Interviewer: The target is a ricin B lectin domain-containing protein from Streptomyces, possibly just one domain of it: MAAVVAAAVFPTVTASPAAAQDSFKIKAFGRCVEVKDGSRQDGAPIQLYRCLDWDSQRFTFEDVGNGTVRIKTFAGKCLEVQDGSLLDGAPIVQGPCHDWRVDQEFAIVDLGNGEVGIENAGTLLWWTVEGRGIPAPIVQDPLDFHPGRFTLEY

The starting design is a 66-residue minibinder: NIDIHIIKQLMELLKDDKEAYALLDKVKEKFKKAKSEEEYEVVLEEFKKVLFKLKPKIKKKQRERR

A model of the two together, with the target as the first chain:
């Protein structure tokens, strides 16, 4: 009785638990999310930049249970909201992983057409791309009419 | 400490909803009283349940403030 593939049948747009251990790129508008400047420091923000073959553009999921994940960076840190802010426009940053921080947990929500929204479990705000520049910060914003739509590329 | 900061912001967002405010205040006080990682984890799970319950109200307020 091999149950490894059974994890692939739960209703998420993300890959099975085995594939969730593999790294992936997070993409929007033909560009890739990265930890700014390849920083390994706490507080470094994430941003949308040109897709390159850099480790700083790869992430992994850590399953929390209950339908949420922590999003791990190449530096072994966890994504979170800067200062635990509930403000619109607060940046998404990396910090030391803690299982006690609710704002390090995210729901990956199917938006259709192979795209996902990323909702912070603590603030209930969603990832969006701020502005149209290169680079463009990844920030949180309410899910109004146009949530940030991302694809995950393993 | 960060979770308390998040709760305080949620309480301000929901200050006109007495039931929601009271639920959040109770969880906030429990975080303040937690003395160990084990106690903190128990309160964190309660906080997540409160967040799930209050999600429609929180989302409504977030839409209204834009």
């Amino acid at each position: 009785m091999a149950a490894v593939v059974a994890a692939a049948v739960f209703p998420t747009v993300t890959a099975s638990p085995a594939a969730a251990q593999d790294s992936f790129k997070i993409k929007a508008f033909g560009r890739c999310v990265e930890v700014k400047d390849g920083s390994r420091q706490d507080g470094a923000p994430i941003q949308l930049y040109r897709c390159l073959d850099w480790d700083s553009q790869r992430f992994t999921f850590e399953d929390v249970g209950n339908g949420t994940v922590r999003i791990k960076t190449f530096a072994g840190k966890c994504l979170e909201v800067q200062d635990g802010s509930l403000l619109d426009g607060a940046p998404i940053v990396q910090g030391p992983c803690h299982d006690w921080r609710v704002d390090q947990e995210f729901a990956i929500v199917d938006l259709g057409n192979g795209e996902v929204g990323i909702e912070n479990a603590g603030t209930l705000l969603w990832w969006t791309v701020e502005g149209r520049g290169i680079p463009a910060p990844i920030v949180q914003d309410p899910l109004d009419f146009h949530p940030g739509r991302f694809t995950l590329e393993y | 400490n960060i979770d308390i900061h998040i709760i305080k912001q949620l309480m301000e967002l929901l200050k006109d909803d007495k039931e929601a405010y009271a639920l959040l205040d109770k969880v906030k006080e429990k975080f303040k009283k937690a003395k160990s990682e084990e106690e903190y984890e128990v309160v964190l799970e309660e906080f997540k349940k409160v967040l799930f319950k209050l999600k429609p109200k929180i989302k409504k307020k977030q839409r209204e403030r834009r």

How does it sit on the target?

Designer: It uses helices 1 and 3. On helix 1, I2, I6 and L10 cover the target's D83, G84, L86, R101 and D103, while D3 and Q9 hydrogen-bond to target backbone. Helix 3 runs past the target's W100, V102, L124 and L125, and its K48, K55, K59 and R65 form salt bridges with target acids. These structures and all the effects that follow come from computation, not experiment.

Interviewer: What happens with Y40R and E41S, on helix 3?

Designer: Predicted binding is improved. R40 lies against the target's W100, as the tyrosine did, and S41 hydrogen-bonds to the target's D99, where E41 had no lasting contact. The binder's E37 also settles against W100. Arginine can stack on an indole ring, and removing an acid near D99 may help, but the two changes share the credit. This variant becomes the running best.

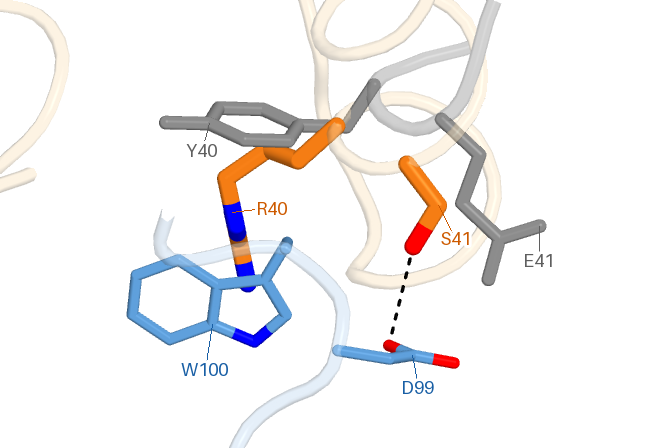
Y40R and E41S beside the target's D99 and W100, with old side chains gray, new ones orange and target residues blue. These views use one predicted model apiece and draw its polar contacts as dashes; only those that persist from model to model count as bonds in the text.

Interviewer: What about I6F on helix 1, together with K59R on helix 3?

Designer: The pair is computed to be unfavorable. I6 touches the target's G84 and D103, whereas F6 spreads over G84, L86, V102, G122 and T123. R59 keeps the salt bridge to the target's E119, but the binder's K55 loses its own, and D3 loses its hydrogen bond to the target's V102 backbone. The larger ring may gain its contacts by disturbing others.

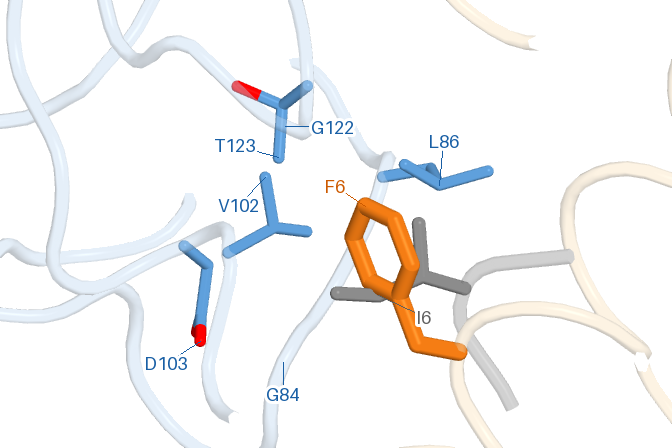
I6F among the target's G84, L86, V102, D103, G122 and T123.

Interviewer: And E37Y with L51K, both on helix 3?

Designer: That variant underperforms badly in silico, and the prediction gives no reliable placement for it. In the running best, E37 hydrogen-bonds to the target's W100, and L51 grazes V102, A121 and G122. Lysine could put a charge into a largely nonpolar spot, and tyrosine could be too bulky beside W100, but either explanation is a guess.

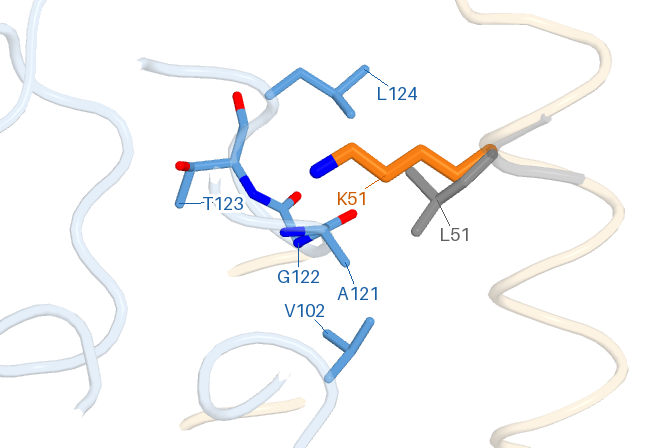
L51K, overlaid on the earlier design's pose, near the target's V102 and A121 to L124.

Interviewer: How does R66Q fare, at the binder's C-terminus?

Designer: Predicted binding is essentially unchanged. R66 forms a salt bridge with the target's D141 and touches P142, while Q66 holds no consistent contact. The binder's K59 gains a hydrogen bond to the target's L124 backbone. A bridge at the end of a chain may be worth little. The running best stays as it is.

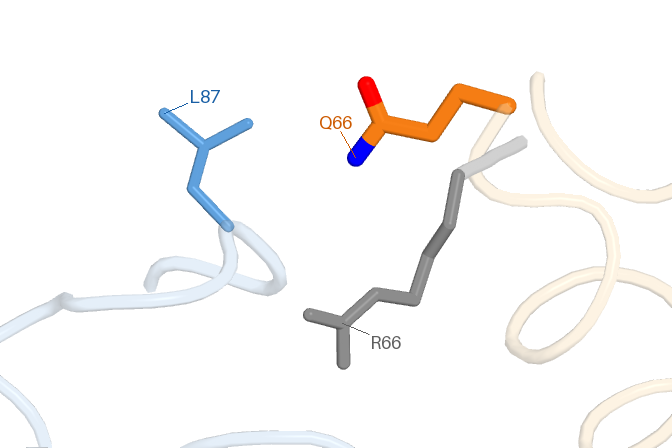
R66Q near the target's L87, with the old binder overlaid on the new pose.

Interviewer: What does Q62K do, late in helix 3?

Designer: Predicted affinity falls sharply. Both residues rest against the target's L125, but glutamine hydrogen-bonds to the backbone of T123, and lysine bonds to that of L86 instead. This single change suggests that the position suits a neutral amide that reaches T123, and that another backbone bond is no substitute.

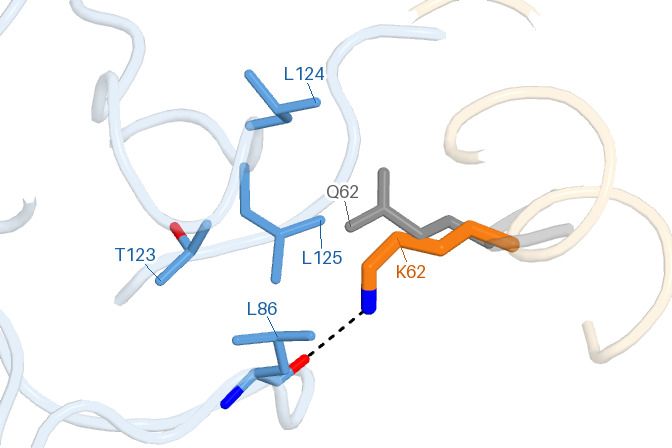
Q62K with the target's L86, T123, L124 and L125.

Interviewer: What about I6F alone?

Designer: It is predicted to bind much more weakly. The ring again reaches the target's L86, V102, G122 and T123. The binder's D3 again loses its bond to V102, and I2 leaves the target's G84. Phenylalanine probably crowds the start of helix 1 out of position. Why the loss is smaller alongside K59R is unclear from the contacts.

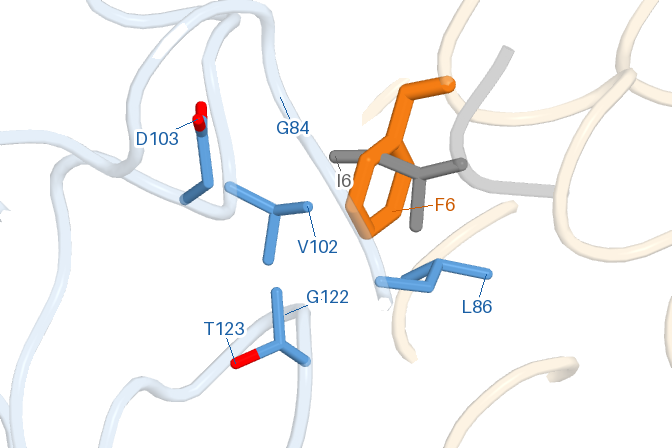
I6F on its own, with the target's G84, L86, V102, D103, G122 and T123.

Interviewer: And S41G?

Designer: It is computed to be about neutral, so the serine stays. Glycine gives up the hydrogen bond to the target's D99 and puts nothing in its place. That bond therefore seems minor, and the earlier gain more likely reflects R40, the removal of E41, or both.

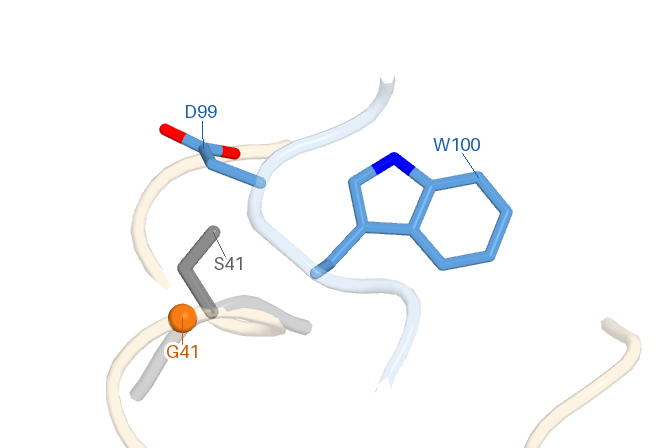
S41G beside the target's D99 and W100.

Interviewer: What comes of I2R with I6V, at the start of helix 1?

Designer: Predicted binding is greatly reduced. R2 keeps the contacts with the target's D83, G84 and R101 and adds salt bridges to E80 and D103, but it brings its positive charge close to R101. The smaller V6 retains G84 and loses D103. Charge repulsion, a looser fit at position 6, or both could outweigh the new bridges.

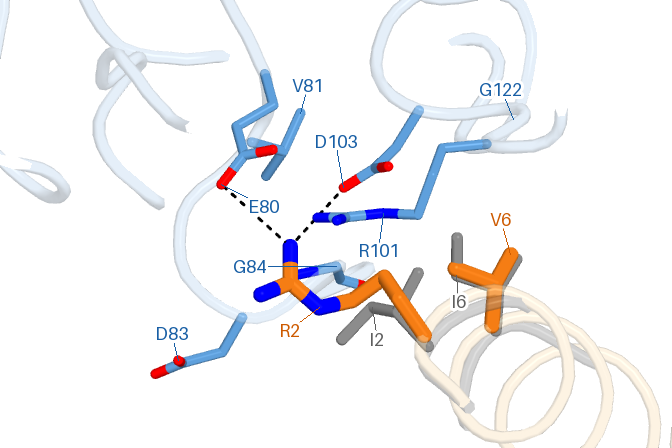
I2R and I6V with the target's E80, V81, D83, G84, R101, D103 and G122.

Interviewer: Back on helix 3, what about L44T and K55L?

Designer: Together they are computed to be strongly unfavorable, and the binder's position becomes uncertain. In the running best, L44 nestles against the target's W100 and V102, while K55 pairs with E119 and lies along L124. Threonine offers less hydrophobic surface and leucine cannot form a salt bridge, so either change could be responsible.

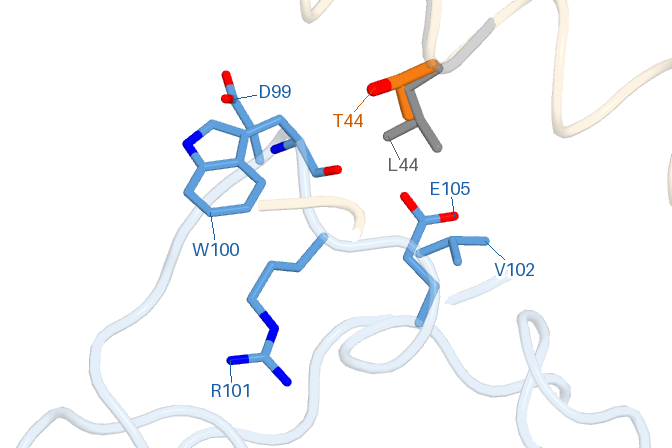
L44T, overlaid on the earlier design's pose, near the target's D99 to V102 and E105.

Interviewer: How about E37S with I58F?

Designer: Predicted affinity falls a long way. S37 loses the glutamate's hydrogen bond and close contact with the target's W100. F58 still meets the target's L124, as isoleucine does, so its extra bulk adds no new partner. Losing W100 is the more visible cost, though a poorly fitting ring may contribute.

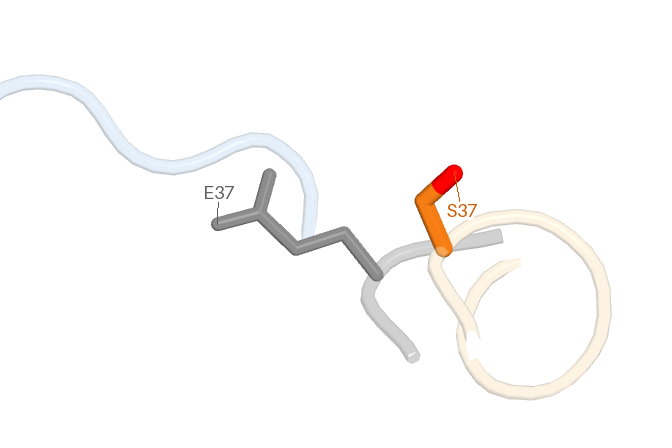
E37S, with the old binder overlaid on the new pose and no target residue close enough to draw.

Interviewer: And I2S by itself?

Designer: Predicted binding is more or less unchanged, and the change is not kept. Serine trades isoleucine's nonpolar contacts with the target's D83, G84 and R101 for hydrogen bonds to R101 and D103. The binder's D3 also comes to rest against R101 and V102. This polar patch apparently accepts either kind of contact.

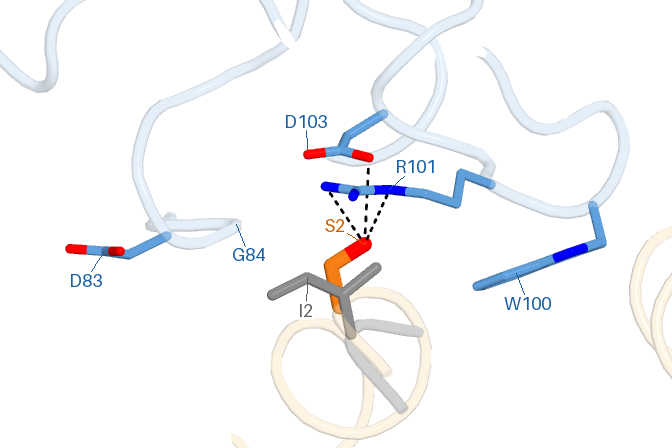
I2S with the target's D83, G84, W100, R101 and D103.

Interviewer: What happens when Q9Y on helix 1 joins R66D?

Designer: The variant is predicted to bind far more weakly, with no dependable binding mode. Q9 hydrogen-bonds to the target's backbone at G84 and L86, an arrangement tyrosine is unlikely to copy. D66 puts an acid where arginine paired with the target's D141. Since R66Q is tolerated, losing that bridge seems insufficient, but added repulsion could matter alongside the loss of Q9.

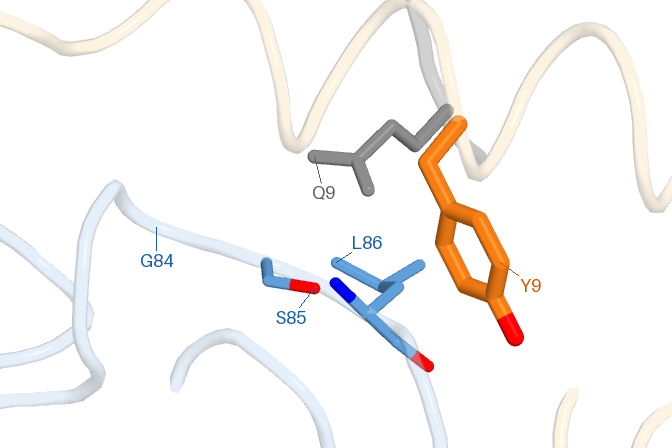
Q9Y, overlaid on the earlier design's pose, beside the target's G84, S85 and L86.

Interviewer: And D3Y with R66H?

Designer: Predicted binding is heavily reduced, and the placement is again unreliable. D3 bonds to the target's V102 backbone, despite sitting near the like-charged D103, and a large ring may not fit there. Given the tolerance for glutamine at position 66, I suspect D3Y more, though it is not isolated.

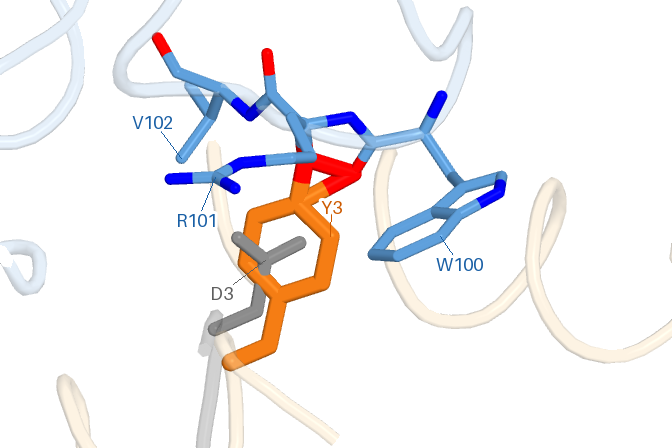
D3Y near the target's W100, R101 and V102.

Interviewer: What does L10H do on helix 1?

Designer: Predicted affinity rises. Leucine touches only the target's L86. Histidine keeps that contact, reaches T123 and hydrogen-bonds to the backbone of G122. Elsewhere, the binder's I6 and K48 gain contact with the target's V102, and E45 bonds to N66. A ring with polar nitrogens seems well suited to a spot where a leucine adjoins exposed backbone. This becomes the running best.

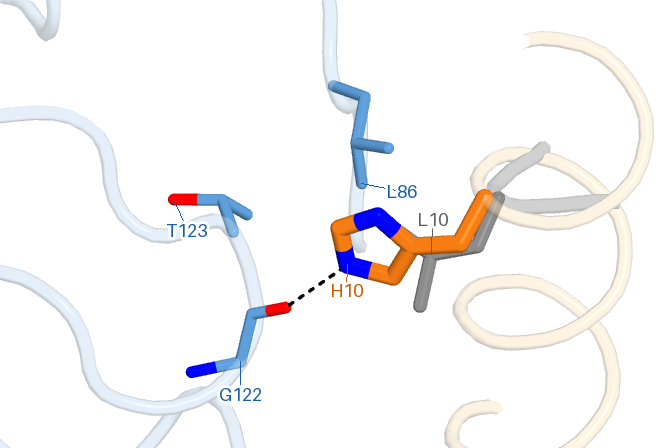
L10H with the target's L86, G122 and T123.

Interviewer: On that background, what about E37D with R66Q?

Designer: It outperforms the running best in silico and replaces it. With H10 present, E37 sits near the target's like-charged D99, whereas the shorter D37 rests against W100 and hydrogen-bonds to it. Q66 keeps contact with the target's P142 but gives up L143 and the salt bridges to D88 and D141, while the binder's R63 gains one with D144. R66Q was neutral earlier, which points toward E37D, but the background differs, so the credit remains uncertain.

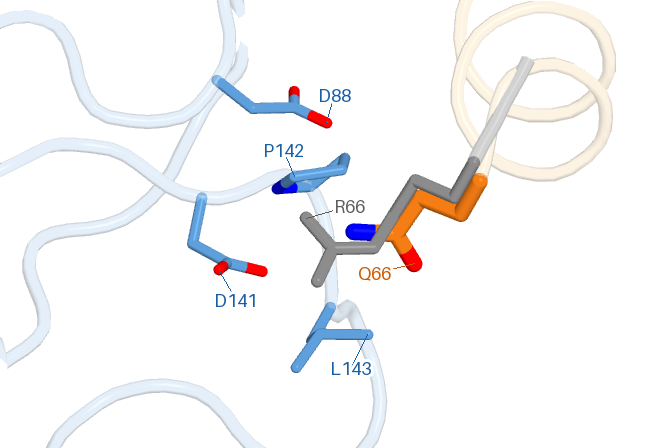
R66Q with the target's D88, D141, P142 and L143.

Interviewer: And D3N with S41A?

Designer: Predicted binding stays about level, so neither change is carried forward. N3 keeps the bond to the target's V102 backbone, adds one to the backbone of W100 and removes the like charge near D103, but loses contact with R101. Serine and alanine at position 41 both only brush the target. Position 3 seems to need its hydrogen bond more than its charge.

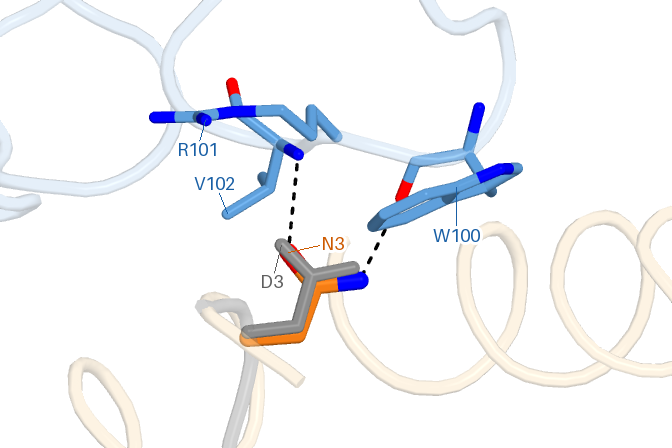
D3N beside the target's W100, R101 and V102.

Interviewer: Which design is best overall?

Designer: The one carrying L10H, E37D, Y40R, E41S and R66Q. It is predicted to bind much more tightly than the start, with a confidently modelled interface. Its sequence is: NIDIHIIKQHMELLKDDKEAYALLDKVKEKFKKAKSDEERSVVLEEFKKVLFKLKPKIKKKQRERQ

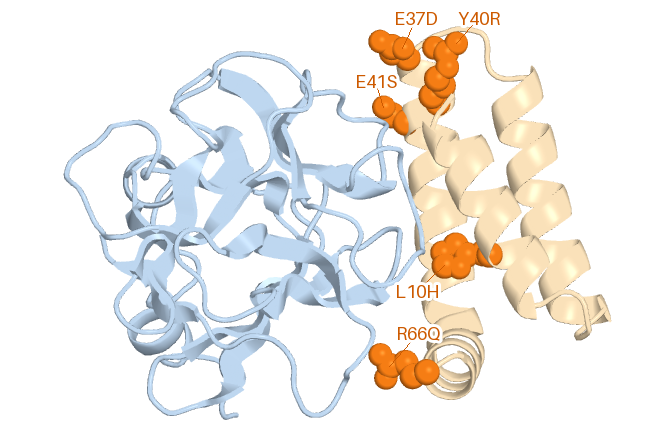
The whole final complex, with the target pale blue, the binder pale orange and side chains that differ from the start as orange spheres.

Interviewer: So what does this target want from a binder?

Designer: On helix 1, the predictions favor polar groups that reach target backbone: aspartate or asparagine at 3 for V102, glutamine at 9 for G84 and L86, and histidine at 10 for G122. Between them, position 6 does best with isoleucine.

On helix 3, the favored design surrounds the target's W100 and V102 with a short acid at 37, arginine at 40, and hydrophobic L44 and F47. L51 and I58 meet the target's G122 and L124, and a neutral Q62 bonds to T123. Basic residues at 48, 55, 59, 63 and 65 match the target's E105, E119, D144 and D88. Several of these preferences rest only on paired changes or modelled contacts.

Position 41 tolerates small residues, 2 accepts serine and 66 accepts glutamine. The predictions argue most clearly against phenylalanine at 6 and lysine at 62, and more tentatively against tyrosine at 3, 9 or 37 and lysine at 51. They also disfavor gaining contacts at the expense of the existing backbone hydrogen bonds.